# Designing a minibinder against the flagellar chaperone FliS

A tyrosine on a helical face of FliS, the flagellar secretion chaperone from Xanthomonadaceae, stood out at this site, surrounded by several side chains of a 72-residue minibinder. All structures and binding effects described here were computed, and none has been checked by experiment.

Target sequence: MPMSPRSHAAEYRQNHLEGKVMDADPHKLVSLLLAGACDRIRLAEACLEQGDQARKGKAIGEACAIVGHLDGSLDHEAGGEVAGNLSALYDYVVRRLTAANLHNDGQGLRESLSLLAEVDAAWNAIPAQQRQLQPNGGAA

Starting binder: MNEEKVKELEKFINELEKLLNEVEEDSGEVVWAYALLRAMRKILKSTGGEEEEVIRALGDQFIRILKKVKGR

The two are predicted to dock like this:
């Protein structure tokens, strides 16, 4: 039997147990969550075009969950003023994704992706409180 | 009515951009502020003003960033 994804995850212990979790860069973690949400929306777009309602719904649900975690998690430490800044956007995105799922609205998926991609790009360009070493001269 | 709301919100967003354009700082906060402006425009284009409260909430957060940037 090929090694299950669950067995691989246990082996890596959520990457947090390999000694990286205590020094995990909160900025990088947010970046990974944003990218993950975008990936799920792209998957949902593909599934919608294929007529695969079950996978579309699952992908959208996962994207909404990630965005919800961003909203709740970024309101405080890692996001600072950024997390507070984006709550209205995240709420809109979740509502937009939910409506797009209900109505098979590809435009709603594309808009949600576009909005999160803007945030992702800006987040990666900002020197967070511990990431001042990456000035944004060329990325803006 | 929708057209009037769209024009009102476009003016609001454009005024915020003019204020940001006065900032000489090249910082992540400025990058964030521009991302907020683009998000507001996208939502306005997509919804025709039906999401005014979201757009204004993003504008309020934009203003908070702008005050921080201009205050240092």
């Amino acid at each position: 039997m090929p090694m299950s994804p669950r067995s691989h995850a246990a082996e890596y212990r959520q990457n947090h147990l390999e000694g990286k979790v205590m020094d995990a860069d909160p900025h990088k973690l947010v970046s990974l969550l944003l990218a993950g949400a975008c990936d799920r929306i792209r998957l949902a777009e593909a599934c919608l075009e294929q007529g695969d309602q079950a996978r579309k719904g699952k992908a959208i649900g996962e994207a909404c969950a990630i965005v919800g975690h961003l909203d709740g998690s970024l309101d405080h430490e890692a996001g600072g003023e950024v997390a507070g800044n984006l709550s209205a956007l995240y709420d809109y995105v979740v509502r937009r994704l939910t409506a797009a799922n209900l109505h098979n609205d590809g435009q709603g998926l594309r808009e949600s992706l576009s909005l999160l991609a803007e945030v992702d790009a800006a987040w990666n360009a900002i020197p967070a409180q511990q990431r001042q070493l990456q000035p944004n001269g060329g990325a803006a | 009515m929708n057209e009037e709301k769209v024009k009102e919100l476009e003016k609001f967003i454009n005024e915020l951009e003019k204020l940001l354009n006065e900032v000489e700082e090249d910082s992540g906060e400025v990058v964030w502020a521009y991302a907020l402006l683009r998000a507001m425009r996208k939502i306005l284009k997509s919804t025709g003003g039906e999401e005014e409260e979201v757009i204004r909430a993003l504008g309020d957060q934009f203003i908070r960033i702008l005050k921080k940037v201009k205050g240092r």

The binder met the target through its second and third helices and the loop between them. Its Ile43, Thr47, Glu51 and Val54 gathered around that tyrosine, Tyr92, while its Trp32 lay against a hydrophobic patch that included the target's Val82, Trp123 and Ile126. Each variant mutated the baseline, meaning the best binder so far, and was compared with it.

## Asp26Phe

Against the baseline, Asp26Phe was predicted to lose heavily on binding. Neither side chain kept a steady hold on the target from this binder loop, so the contacts did not explain the loss. The starting design remained the baseline.

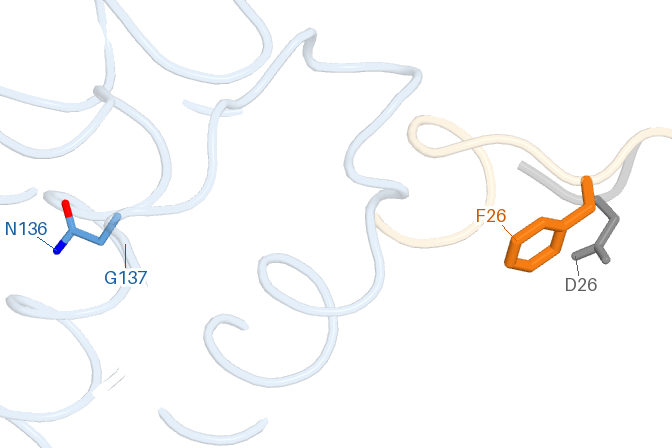
Asp26Phe near the target's Asn136 and Gly137, with the old side chain gray, the new one orange and target residues blue. Throughout, dashed lines are the polar contacts of just the one model drawn; the text follows the consensus of the predictions, so the two can differ.

## Glu24Lys

Glu24Lys registered as a large regression in predicted binding and was dropped. The binder's Glu24, also in a loop, had no lasting target contact. After the charge reversal the complex could not be modeled reliably, leaving the cause unknown.

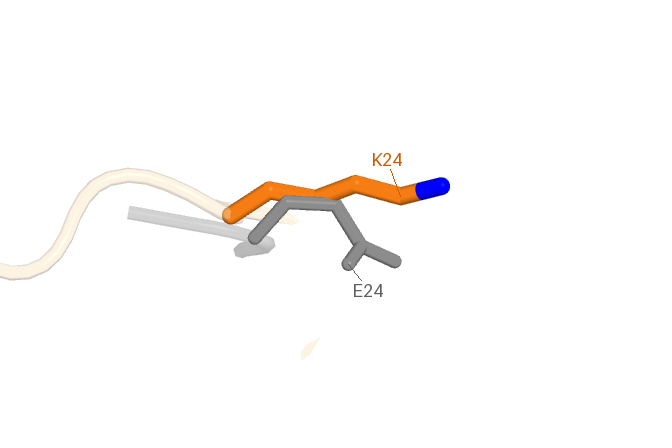
Glu24Lys, with no target residue near enough to be drawn.

## Glu51Tyr

With Glu51Tyr in place, predicted binding fell sharply. The binder's Glu51 had rested against the target's Tyr92 and formed a salt bridge with Arg95. The variant had no dependable placement, but tyrosine lacks the charge for that bridge, a plausible reason for the loss. Glu51 stayed.

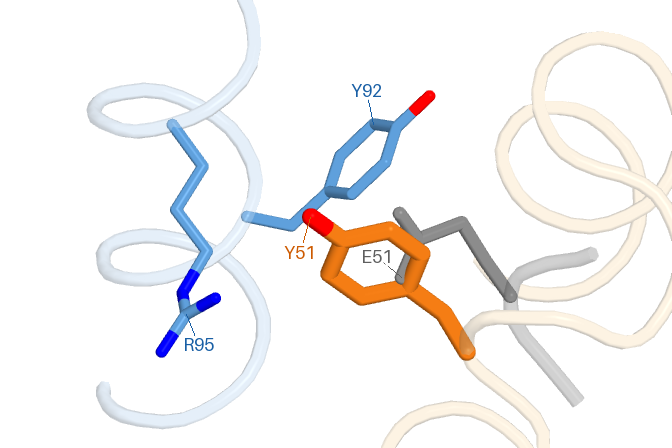
Glu51Tyr beside the target's Tyr92 and Arg95.

## Ala35Ser

With Ala35Ser, the binder appeared in modeling to underperform the baseline by a wide margin. Ala35, on its second helix, had only grazed the target's Glu118 and Ala122, and the variant's position on the target was uncertain. Serine favors helices less and adds a hydroxyl that is costly to bury, either of which might have mattered. Alanine was kept.

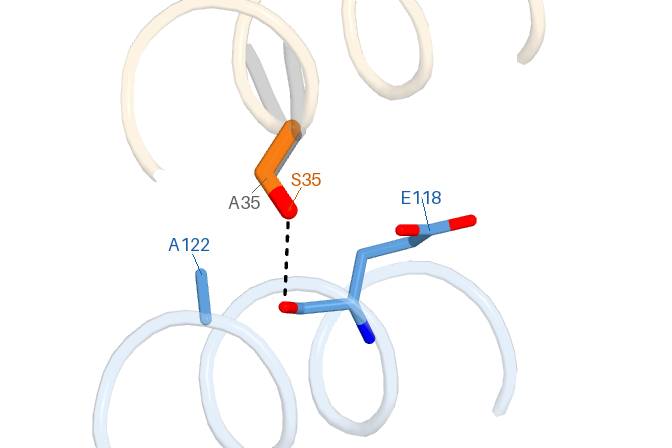
Ala35Ser near the target's Glu118 and Ala122.

## Glu51Gln

Set against the baseline, Glu51Gln was expected to bind far more weakly, and it was discarded. Glutamine preserves nearly the shape of glutamate but not its charge. Although no trustworthy arrangement emerged, so conservative a swap pointed to the salt bridge with the target's Arg95 as the feature that mattered.

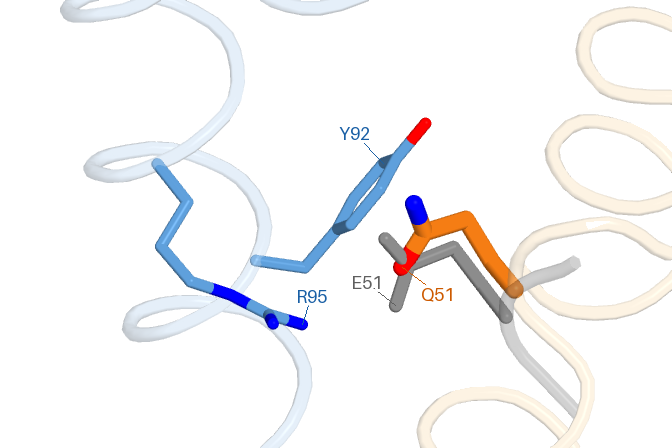
Glu51Gln beside the target's Tyr92 and Arg95.

## Arg38Tyr

Arg38Tyr marked a steep step back in computed binding. The binder's Arg38, on the second helix, had lain against the target's Glu118 and paired with its negative charge. The variant gave no reliable complex to inspect, but a neutral ring presumably could not replace that attraction. Arg38 was retained.

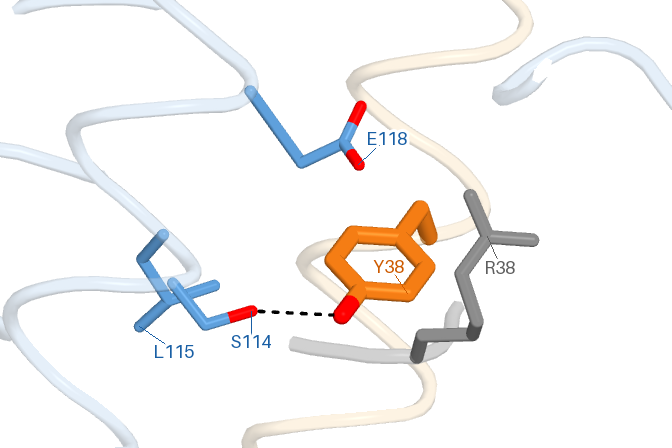
Arg38Tyr near the target's Ser114, Leu115 and Glu118.

## Val31Tyr

With Val31Tyr in place, predicted binding fell. Valine, on the binder's second helix, had touched the target's Ala122, and tyrosine kept that contact while also reaching Ala125. The wider coverage evidently did not pay, perhaps because two small alanines offered little shelter for a rigid ring. The starting design still stood.

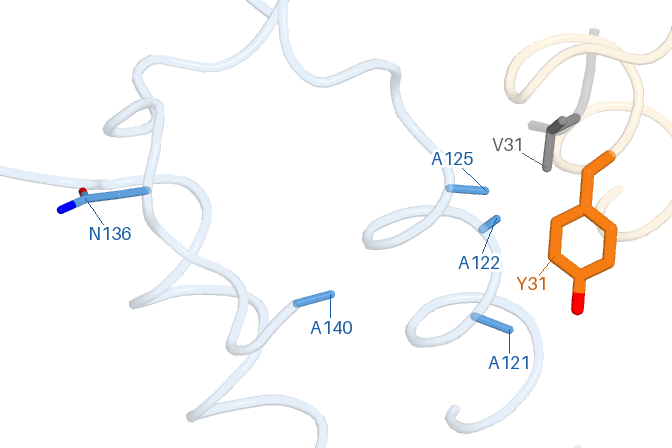
Val31Tyr near the target's Ala121, Ala122 and Ala125.

## Val31Lys + Arg64Leu

Carrying Val31Lys + Arg64Leu, the binder was predicted to outbind the baseline, and it became the new one. Lys31 leaned on the target's Ala125 where valine had met Ala122. Position 64, on the third helix, had no steady target contact as either residue.

Elsewhere, the binder's Ser46 gained a hydrogen bond to the target's Tyr92, and its Gln61 gained one to the backbone of Asn85, suggesting a small shift in seating. This variant alone could not divide the credit between the two mutations.

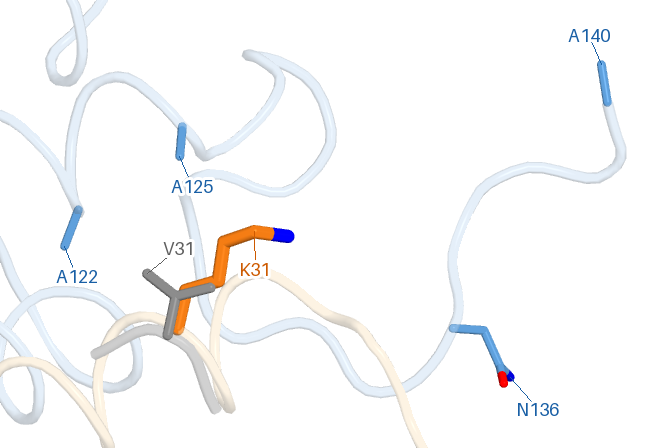
Val31Lys near the target's Ala122 and Ala125.

## Gln61Gly

Against the new baseline, Gln61Gly lost badly on predicted binding and was rejected. From the third helix, the binder's Gln61 had covered the target's Gly84 and Asn85 and hydrogen-bonded to the Asn85 backbone. Glycine scarcely reached Asn85. Losing the side chain probably cost both packing and a polar anchor, and glycine may also have loosened the helix.

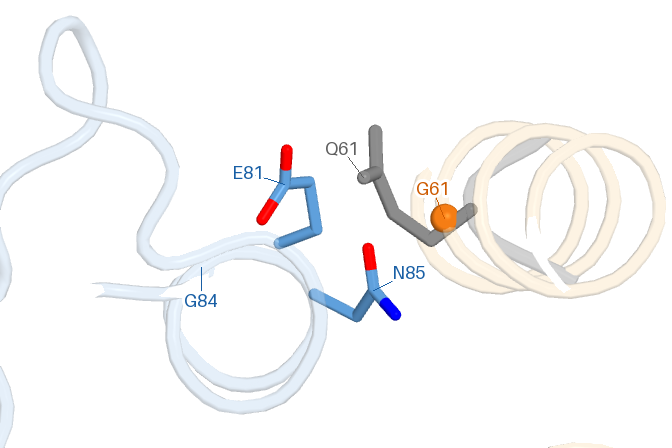
Gln61Gly near the target's Glu81, Gly84 and Asn85.

## Ile65Arg

Ile65Arg came out as a regression in modeled binding. Isoleucine, further along the binder's third helix, had no persistent target contact at this stage. Arginine lay against the target's Val82 and hydrogen-bonded to the backbones of Glu81 and Val82. The cost of desolvating and immobilizing a long charged side chain may have outweighed those additions. Ile65 stayed.

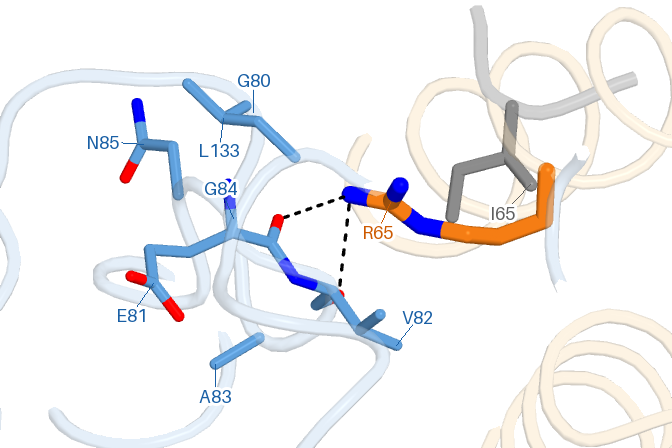
Ile65Arg near the target's Glu81, Val82 and Asn85.

## Trp32Met

With Trp32Met in place, predicted binding rose, and the mutation joined the baseline. The binder's tryptophan had spanned the target's Val82, Leu86, Val119, Trp123 and Ile126. Methionine kept Trp123 and Ile126 and picked up Ala122, while the binder's Gln61 lost its bond to the Asn85 backbone.

The better design thus touched less of the patch. A slim, flexible hydrophobic side chain may have fitted there with less strain than the bulky indole.

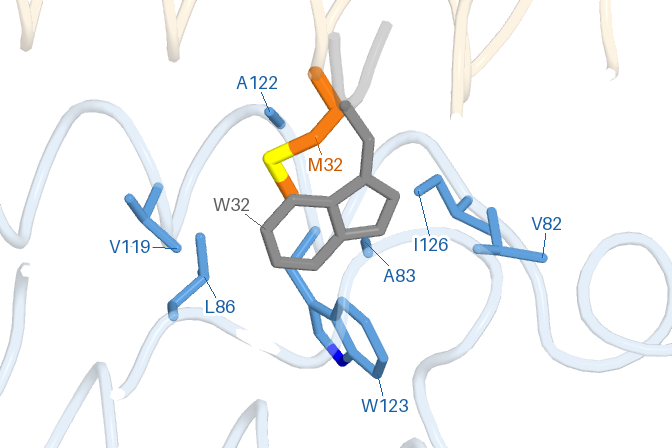
Trp32Met among target residues including Val82, Leu86, Ala122, Trp123 and Ile126.

## Lys31Val

With Lys31Val, the binder was predicted to fall well short of the baseline. The restored valine moved from the target's Ala125 back to Ala122. The binder's Leu36 gained contact with Leu86, but its Met32 lost Ile126 and its Ser46 lost the hydrogen bond to Tyr92.

Because Leu64 was still present, this reversion isolated a benefit from Lys31, at least alongside Met32, and lysine was kept. Reaching Ala125 could not be the whole reason, since tyrosine had done so too. A flexible chain with a water-compatible tip may have suited this position better than either alternative.

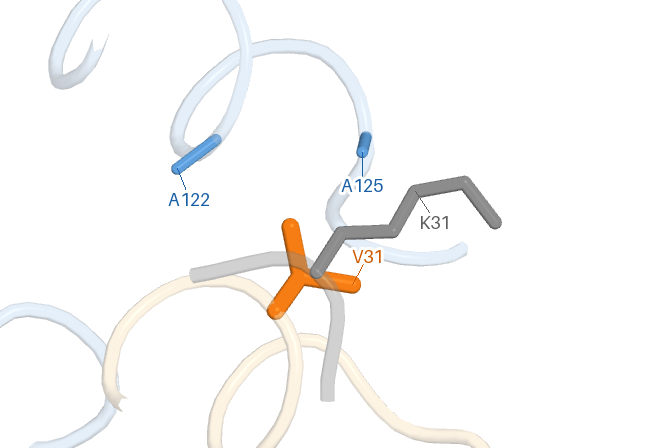
Lys31Val near the target's Ala122 and Ala125.

## Glu51Phe

Compared with the baseline, Glu51Phe was expected to lose by a large margin on binding. Phenylalanine lay against both Tyr92 and Arg95 of the target, but the salt bridge was gone, and the binder's Met32 slipped off Ile126. Tyrosine, glutamine and phenylalanine had all removed the negative charge and all fared much worse, which implied that packing could not substitute for it. Glu51 again stayed.

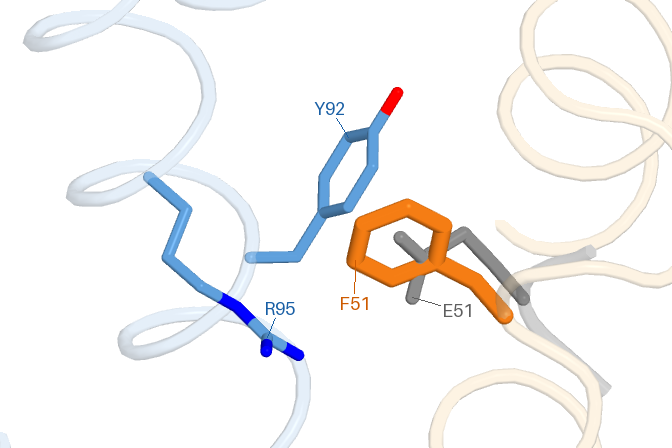
Glu51Phe beside the target's Tyr92 and Arg95.

## Ala35Phe

Ala35Phe was a setback for predicted binding and was not adopted. In this baseline the binder's Ala35 touched the target's Glu118, and phenylalanine extended that to Leu89, Val119 and Ala122. The binder's Gln61 regained its bond to the Asn85 backbone, but Met32 lost Ile126 and Ile43 lost Leu115.

The ring may have propped the helix away from its other contacts. Together with the serine result, this suggested a position suited to something both small and nonpolar.

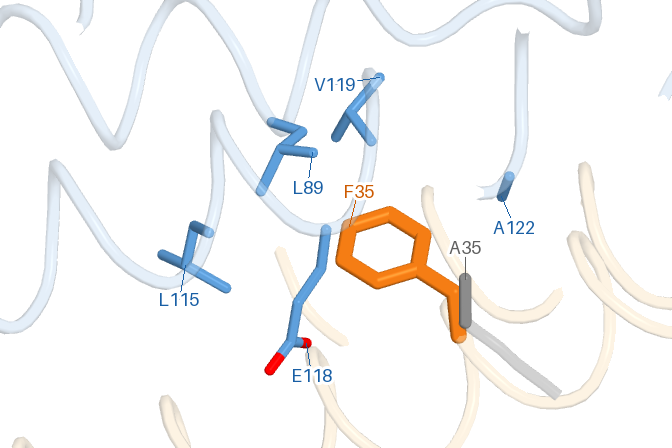
Ala35Phe among the target's Leu89, Glu118, Val119 and Ala122.

## Ala39Ile

With Ala39Ile in place, computed binding increased, making this variant the baseline. Alanine, one helical turn beyond the binder's position 35, had only brushed the target's Leu115. Isoleucine settled against Leu89, Leu115 and Glu118, apparently filling spare room between the two leucines with a matching aliphatic side chain. The gain came even though the binder's Met32 lost contact with Ile126.

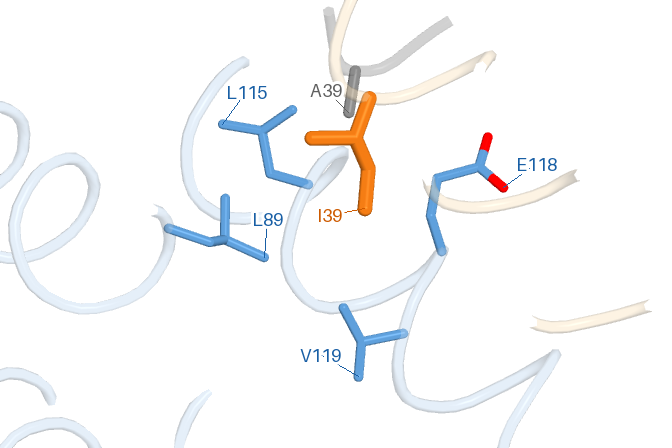
Ala39Ile among the target's Leu89, Leu115, Glu118 and Val119.

## Leu36Ala

With Leu36Ala, the modeled binder appeared to bind far less well than the baseline, so leucine remained. Both side chains made only glancing contact with the target's Leu86, and the binder's Met32 even gained Val82. The interface did not account for the drop, though Leu36 may have supported the binder's own fold.

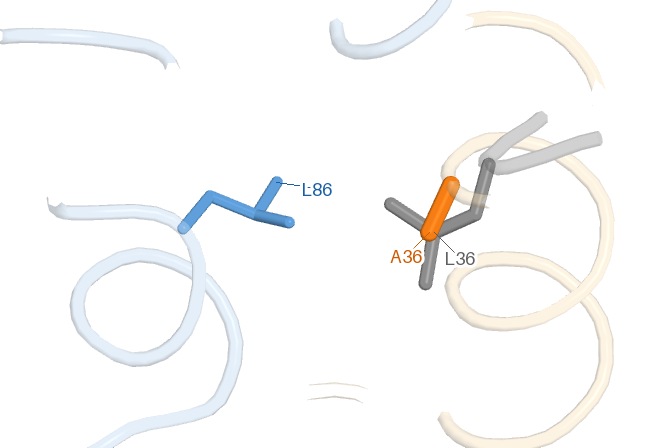
Leu36Ala near the target's Leu86.

## The resulting design

The best design carried Val31Lys + Trp32Met + Ala39Ile + Arg64Leu. It was predicted to bind far better than the starting binder, and its interface was modeled with confidence.

Final binder: MNEEKVKELEKFINELEKLLNEVEEDSGEVKMAYALLRIMRKILKSTGGEEEEVIRALGDQFILILKKVKGR

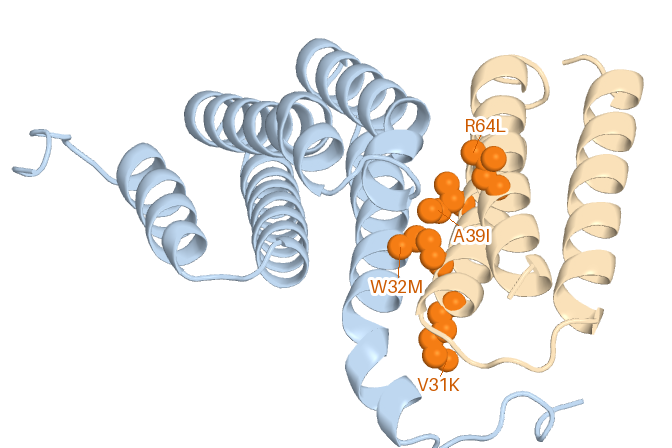
The final complex, with the target pale blue, the binder pale orange and the side chains that differ from the start as orange spheres.

## What FliS wants from a binder

The predictions favored an aliphatic center with matched charges around it. On the binder, that meant isoleucine at 39 against the target's Leu89 and Leu115, flexible methionine at 32 against Ala122 and Trp123, and small alanine at 35. They also favored a negative charge at 51 for the target's Arg95, arginine at 38 for Glu118, glutamine at 61 for Asn85 and lysine at 31 beside Ala125.

Other binder contacts persisted but were never varied: Ile43, Thr47 and Val54 on the target's Tyr92, Leu58 on Leu89, Lys42 with Ser114 and Glu118, and Ser46 with Glu111. The contribution of Leu64 was never isolated.

The models disfavored aromatic rings at binder positions 31, 32, 35, 38 and 51, serine at 35, glycine at 61 and arginine at 65, even where these touched more of the target. They also argued for keeping Glu24, Asp26 and Leu36, where mutations carried large predicted costs despite little or no direct contact.